The surface this binder covers is mostly helical, with hydrophobic side chains bordered by charged residues and loops. It belongs to an Rpn family recombination-promoting nuclease/putative transposase from Bacillales, and the binder is a 90-residue minibinder with three helices. All structures and binding effects here are computed, not measured.

Target sequence: MKSKVLKRIPLERLMDLKIDYAFKQLFGNEKNKEITVVFLNAILQKTGRDRIIDISFDNTEASGEDPDDKRSRLDLLVTTDAAEVINVEIQFTNRYNMIKRSMYYWAGTYRRSFKKRMAYKELHPVIAINILNFDIFDGTDRFHTTYHLYEDEEKFQLTNDMEFHFIEMPKLITDWKADKLDPWNDALARWLLMLGIVDRKNDKVYADIYKELEHSC

Starting binder: MSKQLTLSEFMALSKKERKAVLKQLKKDKKKLKKLKKKIAKRIAKGKYADSEEDLETQDEFAEVQEAVWQKMAAFIRAQDVETEEKRELQ

Backbone model:
Amino acid sequence: MKSKVLKRIPLERLMDLKIDYAFKQLFGNEKNKEITVVFLNAILQKTGRDRIIDISFDNTEASGEDPDDKRSRLDLLVTTDAAEVINVEIQFTNRYNMIKRSMYYWAGTYRRSFKKRMAYKELHPVIAINILNFDIFDGTDRFHTTYHLYEDEEKFQLTNDMEFHFIEMPKLITDWKADKLDPWNDALARWLLMLGIVDRKNDKVYADIYKELEHSC
Amino acid sequence: MSKQLTLSEFMALSKKERKAVLKQLKKDKKKLKKLKKKIAKRIAKGKYADSEEDLETQDEFAEVQEAVWQKMAAFIRAQDVETEEKRELQ
Repeated sequence: MKSKVLKRIPLERLMDLKIDYAFKQLFGNEKNKEITVVFLNAILQKTGRDRIIDISFDNTEASGEDPDDKRSRLDLLVTTDAAEVINVEIQFTNRYNMIKRSMYYWAGTYRRSFKKRMAYKELHPVIAINILNFDIFDGTDRFHTTYHLYEDEEKFQLTNDMEFHFIEMPKLITDWKADKLDPWNDALARWLLMLGIVDRKNDKVYADIYKELEHSC
Repeated sequence: MSKQLTLSEFMALSKKERKAVLKQLKKDKKKLKKLKKKIAKRIAKGKYADSEEDLETQDEFAEVQEAVWQKMAAFIRAQDVETEEKRELQ
């Protein structure tokens, strides 16, 4: 039985599944929600009164009806204290149609909360965050890009309901190696470097954090 | 029990215990690097898993990756708490 299943799963896909599992163990842990709240605030750059205070974890498997999507179901789905819905996906190898897949999952998430007798004003904003171990935007060197809908000519925002984030880890690592990141003062860089493939320079950052904590105690 | 070391459990550790966590983090990072290399070499030989060892290597990779992330996250959060306390004293 195991041999037949093994021979049908590509090794790269198995690695993606294992990374998804590890990511959920850290950020999908009900016992340790604070880690997830801090991580999301860093990505969304929310501070002070605007920061997320609390989250609830939503069911990520409610609509696995598409056989082709069974292995690409949502990694992390939360609802914040401000009633914003946030989906976080981490992708190591599956680069194909990334923007369309993100839009597909965004649309499904947006529709899920809408019941037949609800008013449309009760629909919640959905924020889609994609953490990619590959690049998809050739037109920019920035590792973190954000997207909303704007009017074509005068560029005013149509709605707050739709927001996409793309984090391209290879660009982050390039900036790290070029000394363009300050993980001591930039929480987003600090958290994202944790997720990436580390080098000796990143190991030094964690050693320095330990030294700082040792002196304060 | 490398799983479920919560932030509050980490913050309650003594200096000696935190130093031991850092030492284990360094060992886990080395092991993770070796596992990633082993998986990459195996993928170069063939696209599909074909043995129990392939499954065991990937399971070990997931366990070590999680252990590394859990420990790194604890240190990051501990630093954030320290920084917040210093700001409040000013």

Each variant is made from the incumbent, the best design so far, and compared with it.

## Position 62

Binder Ala62, in helix 3, rests against target Lys18. Is alanine 62 to tyrosine positive, negative or null for predicted affinity?

Prediction: Strongly negative, most likely. The variant cannot be placed reliably on the target, perhaps because the ring needs more room than the site offers.

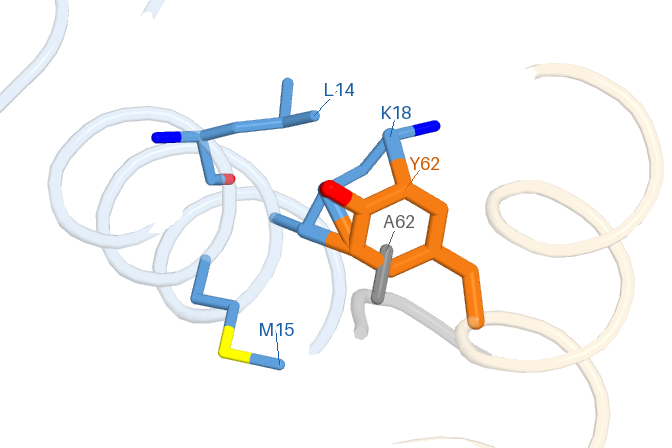
Alanine 62 to tyrosine near target Leu14, Met15 and Lys18, with the old side chain gray, the new one orange and target residues blue. These views use one predicted model apiece and draw its polar contacts as dashes; the text follows the consensus of the predictions, so the two can differ.

## Positions 3 and 75

Binder Lys3 has no steady partner, while Phe75 lies against target Tyr210. What verdict would you give lysine 3 to tyrosine with phenylalanine 75 to glutamine?

Prediction: Unfavourable; modelled binding falls sharply. No dependable complex emerges. Lost aromatic packing is a plausible cause, but the two effects cannot be separated.

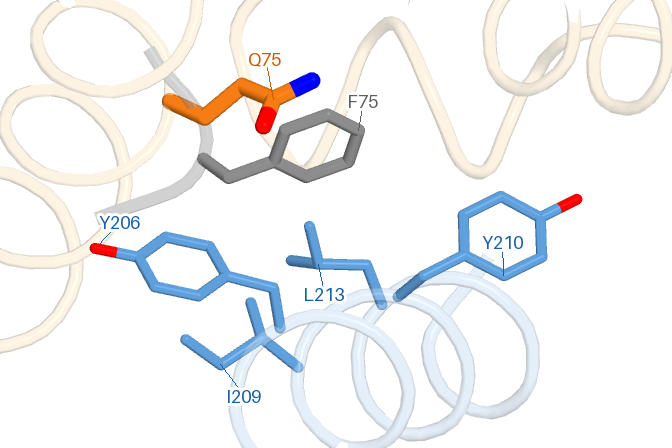
Phenylalanine 75 to glutamine, overlaid on the incumbent's pose near target Tyr210 and Leu213.

## Positions 7 and 55

Binder Leu7 contacts target Glu34, and Leu55 grazes target Leu14. Following leucine 7 to lysine and leucine 55 to glutamate, how does the binder compare with the incumbent?

Prediction: It is expected to bind worse. Glu55 forms a salt bridge with target Lys18 and binder Gln4 reaches target Asn32, but Lys7 finds no lasting partner. The new polar contacts apparently fail to repay the loss of the leucines.

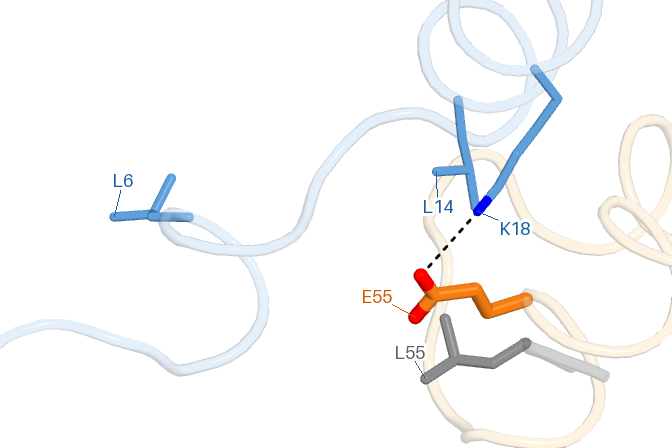
Leucine 55 to glutamate beside target Leu6, Leu14 and Lys18.

## Position 29

Binder Lys29, in helix 2, forms a salt bridge with target Asp203. Does lysine 29 to methionine give a tighter or a looser binder?

Prediction: Much tighter, as modelled, and this variant becomes the incumbent. Met29 settles against target Tyr206 and Tyr210, and binder Leu22 and Leu32 gain contacts nearby. Covering aromatic rings with a flexible, nonpolar side chain is probably worth more than the charge pair.

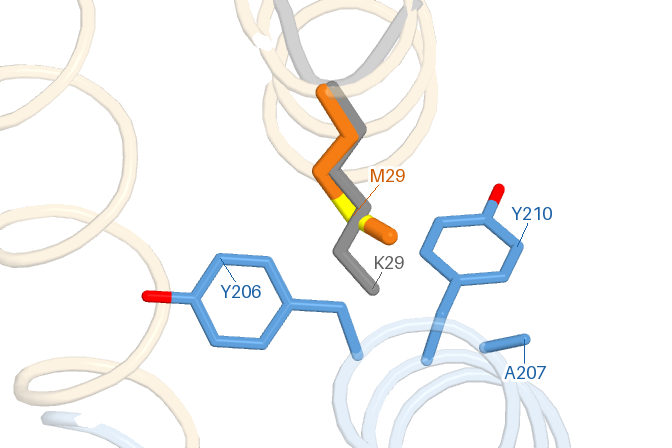
Lysine 29 to methionine near target Tyr206 and Tyr210, with the old binder overlaid on the new pose.

## Positions 66 and 77

Binder Glu66 touches target Gln25, while Arg77 pairs with target Glu34 and contacts Val38. How would you rate glutamate 66 to leucine with arginine 77 to alanine: positive, negative or null?

Prediction: Most likely very negative. The binder's placement becomes uncertain, leaving no contacts to show which substitution is responsible.

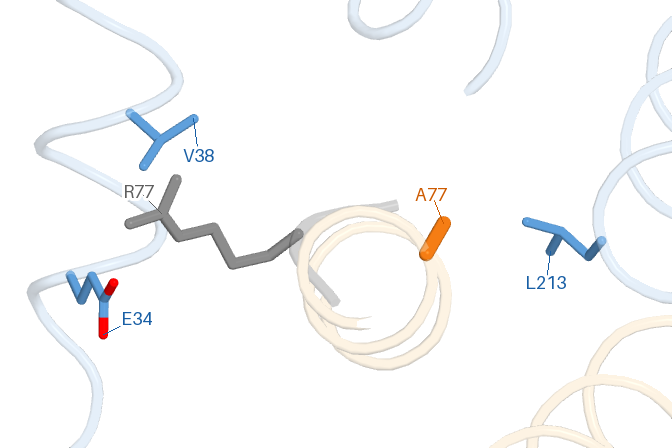
Arginine 77 to alanine, overlaid on the incumbent's pose near target Glu34 and Val38.

## Positions 59 and 80

Binder Asp59 and Asp80 form salt bridges with target Lys18 and Arg190, respectively. What is your verdict on aspartate 59 to leucine with aspartate 80 to leucine?

Prediction: Unfavourable; computed binding drops steeply. No trustworthy arrangement remains. Leucine cannot pair with a positive charge, so one or both bridges may help position helix 3.

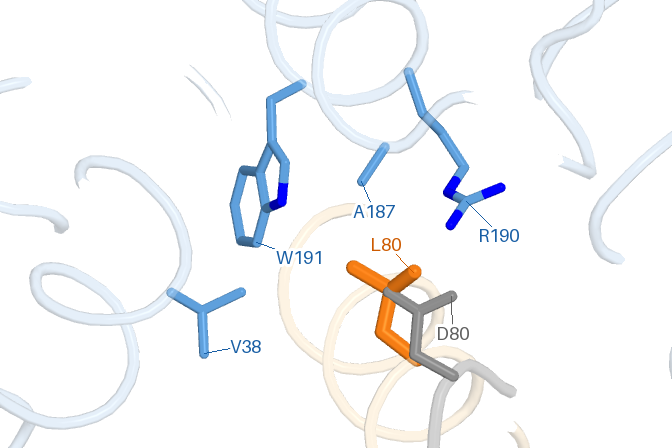
Aspartate 80 to leucine beside target Val38, Arg190 and Trp191.

## Positions 49 and 76

Binder Ala49 shares a backbone hydrogen bond with target Ile9 and touches Leu11. Binder Ile76 nestles against target Arg190, Trp191 and Met194. After alanine 49 to serine and isoleucine 76 to aspartate, how does the binder compare?

Prediction: It should bind far worse than the incumbent, and its position is unresolved. Burying aspartate in a largely nonpolar site is the likelier cause, though serine may contribute.

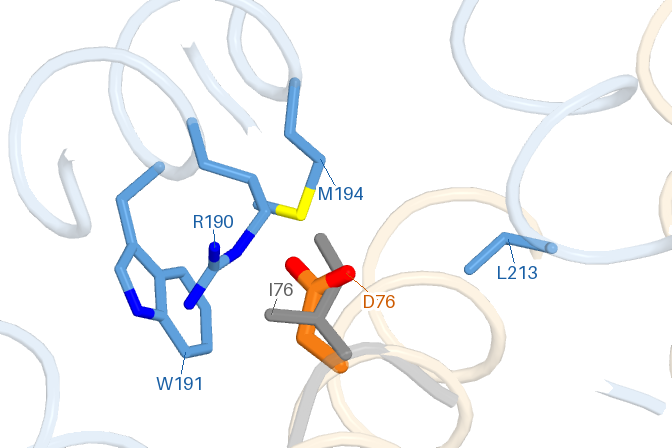
Isoleucine 76 to aspartate, overlaid on the incumbent's pose near target Arg190, Trp191 and Met194.

## Position 66

Binder Glu66 lies against target Gln25. Does glutamate 66 to leucine, by itself, tighten or loosen predicted binding?

Prediction: It loosens it greatly, leaving no reliable complex. This substitution is therefore enough to account for the earlier result at positions 66 and 77. The site may prefer a polar residue, but the Gln25 contact hardly explains so large an effect.

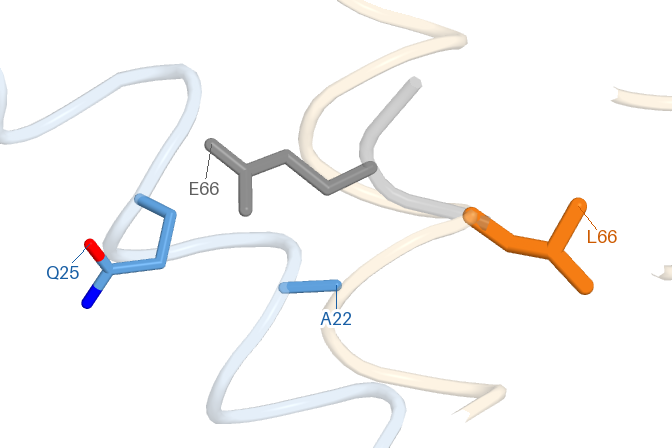
Glutamate 66 to leucine, overlaid on the incumbent's pose near target Ala22 and Gln25.

## Positions 43 and 72

Binder Ile43 contacts target Leu11 and Glu12, while Met72 meets target Met194, Tyr206 and Ile209. Is isoleucine 43 to lysine with methionine 72 to leucine positive, negative or null?

Prediction: Strongly negative, in all likelihood. Lys43 only brushes Leu11, and Leu72 keeps Met194 and Tyr206 but misses Ile209. Packing thins at both sites, and either could be responsible.

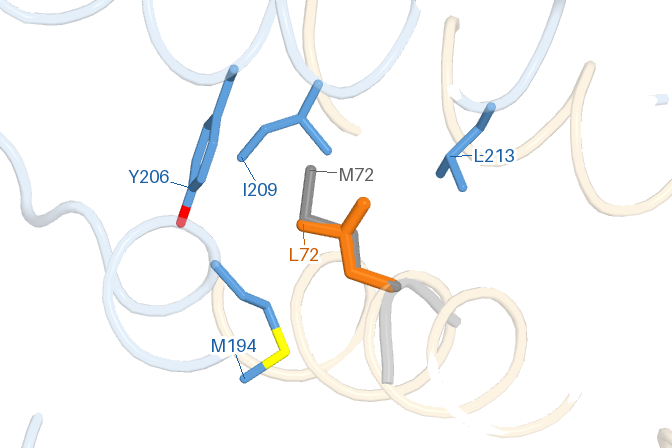
Methionine 72 to leucine among target Met194, Tyr206 and Ile209.

## Position 48

Binder Tyr48, in a loop, lies along target Arg8, Ile9 and Pro10. How would you judge tyrosine 48 to methionine?

Prediction: Neutral; computed binding is about flat, and the incumbent keeps tyrosine. Methionine touches the same residues, suggesting that this contact needs no aromatic ring.

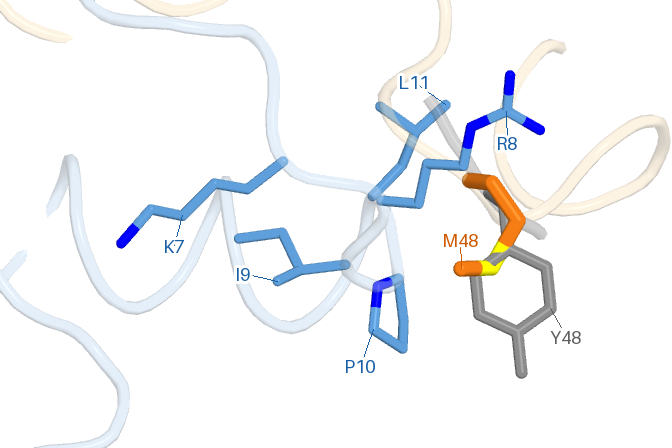
Tyrosine 48 to methionine alongside target Arg8, Ile9 and Pro10.

## Position 55

In the incumbent, Leu55 of helix 3 touches target Leu6. Following leucine 55 to proline, where does the binder stand?

Prediction: It is expected to bind far worse. Pro55 has no steady partner, binder Asp54 leaves target Leu11, and binder Gln58 loses its hydrogen bond to that residue's backbone. Proline, which lacks a backbone amide hydrogen, may distort this part of the helix.

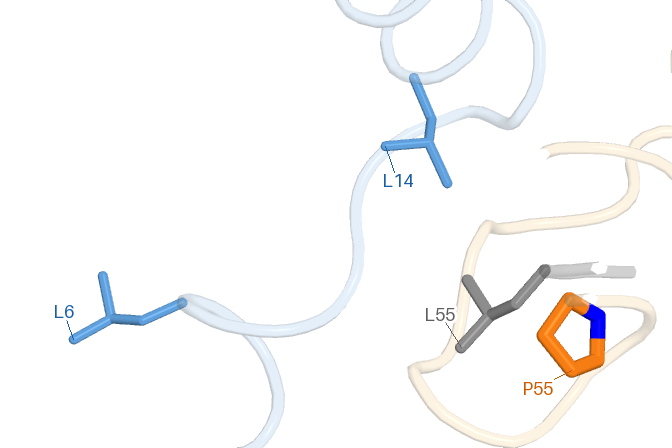
Leucine 55 to proline near target Leu6 and Leu14.

## Position 69

Binder Trp69 sits among target Ile19, Ala22, Phe23, Leu26, Met194, Leu195 and Ile197, hydrogen bonding to Tyr206 and the Met194 backbone. Is the tryptophan 69 to aspartate variant tighter or looser?

Prediction: Far looser, as computed, with no convincing placement. A small, charged side chain probably leaves this hydrophobic pocket unfilled and is costly to remove from water.

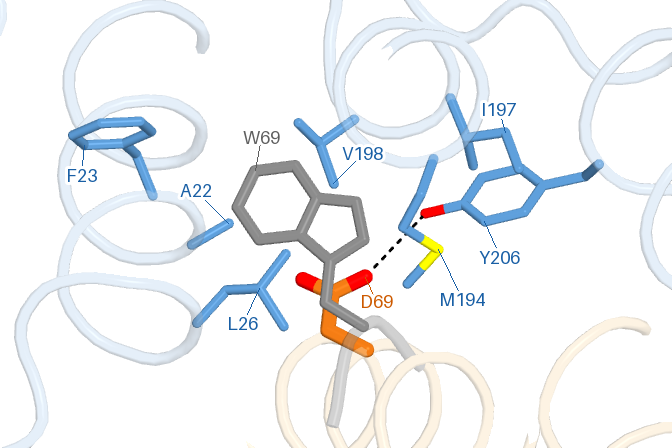
Tryptophan 69 to aspartate among target Phe23, Leu26, Met194 and Ile197.

## Position 43

Binder Ile43, in helix 2, leans on target Leu11 and Glu12. Would you rate isoleucine 43 to glutamate positive, negative or null?

Prediction: Negative, most likely. Glu43 gains a salt bridge with target Arg200 but sits near the like charge of Glu12. Both charged replacements tried here give up packing against Leu11, which suggests a preference for a nonpolar residue.

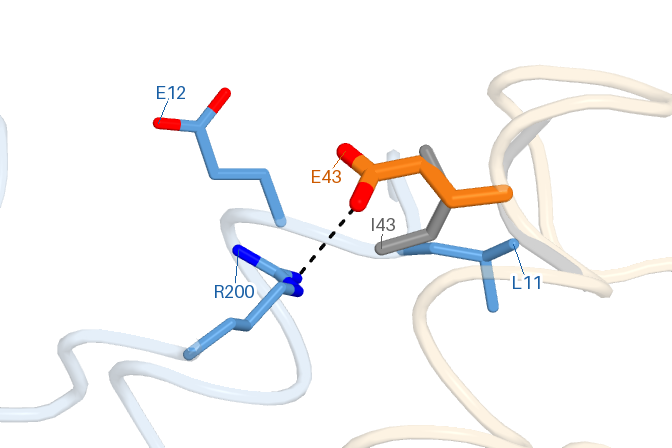
Isoleucine 43 to glutamate near target Leu11, Glu12 and Arg200.

## Position 72

Binder Met72 fits against target Met194, Tyr206 and Ile209. What verdict does methionine 72 to glutamate earn?

Prediction: Unfavourable; expected binding goes far down. The bound arrangement is uncertain. Glutamate has a similar reach, but its charge probably suits these nonpolar neighbours poorly.

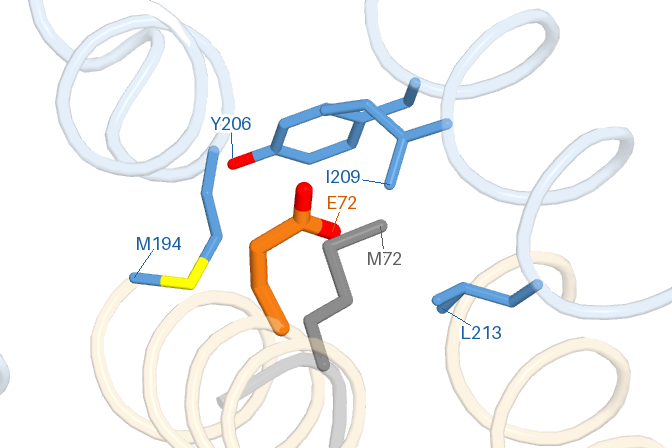
Methionine 72 to glutamate, overlaid on the incumbent's pose near target Met194, Tyr206 and Ile209.

## Position 49

Binder Ala49 touches target Leu11 and bonds backbone to backbone with Ile9. After alanine 49 to glutamine, how does the binder compare with the incumbent?

Prediction: Modelled binding is worse. The backbone bond survives, but Gln49 contacts target Leu14 instead of Leu11, and binder Gln58 loses touch with target Lys18. The larger side chain may nudge the loop and its neighbours out of place.

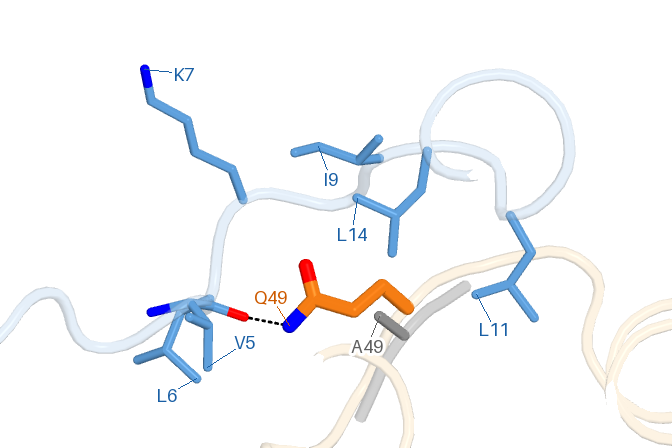
Alanine 49 to glutamine near target Ile9, Leu11 and Leu14.

## Positions 65 and 77

Binder Gln65 touches target Ala22 and hydrogen bonds to Tyr206, while binder Arg77 pairs with target Glu34 and contacts Val38. Does glutamine 65 to leucine with arginine 77 to alanine make a tighter or a looser binder?

Prediction: Tighter, as modelled, and this variant becomes the incumbent. Leu65 meets target Ile19, Ala22, Ile197 and Val198, and Ala77 fits against target Val38 and Trp191. Added hydrophobic packing plausibly outweighs the lost polar bonds, though neither substitution can be credited alone.

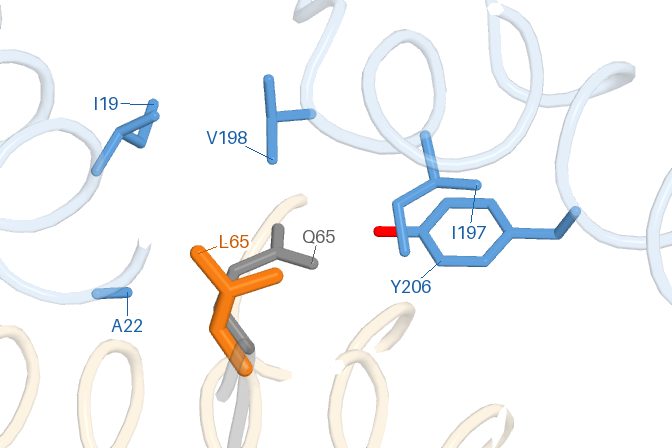
Glutamine 65 to leucine among target Ile19, Ala22, Ile197 and Val198.

## What the target wants

The best design overall carries lysine 29 to methionine, glutamine 65 to leucine and arginine 77 to alanine. It is predicted to bind far better than the start, with a confidently modelled interface.

Final binder: MSKQLTLSEFMALSKKERKAVLKQLKKDMKKLKKLKKKIAKRIAKGKYADSEEDLETQDEFAEVLEAVWQKMAAFIAAQDVETEEKRELQ

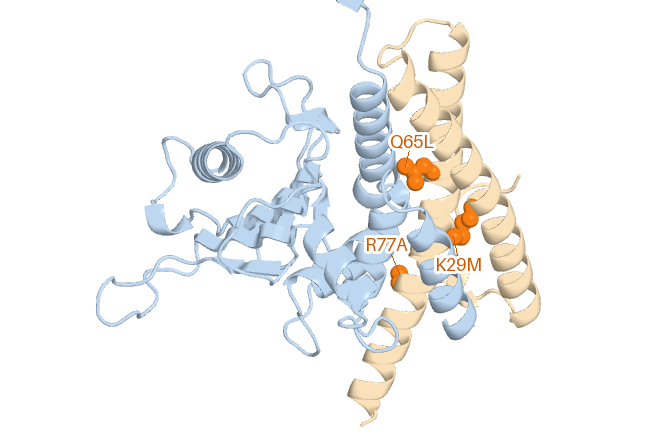
The final complex, with the target pale blue, the binder pale orange and side chains that differ from the start as orange spheres.

The predictions favour a nonpolar face on binder helix 3, built around a large aromatic residue at 69, methionine at 72 and probably isoleucine at 76, with leucine at 65 and alanine at 77 supported as a pair. On helix 2, they favour methionine at 29 against target Tyr206 and Tyr210, and isoleucine at 43 against target Leu11.

Around this core, they favour small residues at binder positions 49 and 62, glutamate at 66, and keeping the aspartates at 59 and 80, although those two are tested only together. Position 48 accepts tyrosine or methionine. The changes to avoid are charges in the hydrophobic sites, bulk at the small positions, proline at 55, and indiscriminate replacement of acidic contacts with leucine.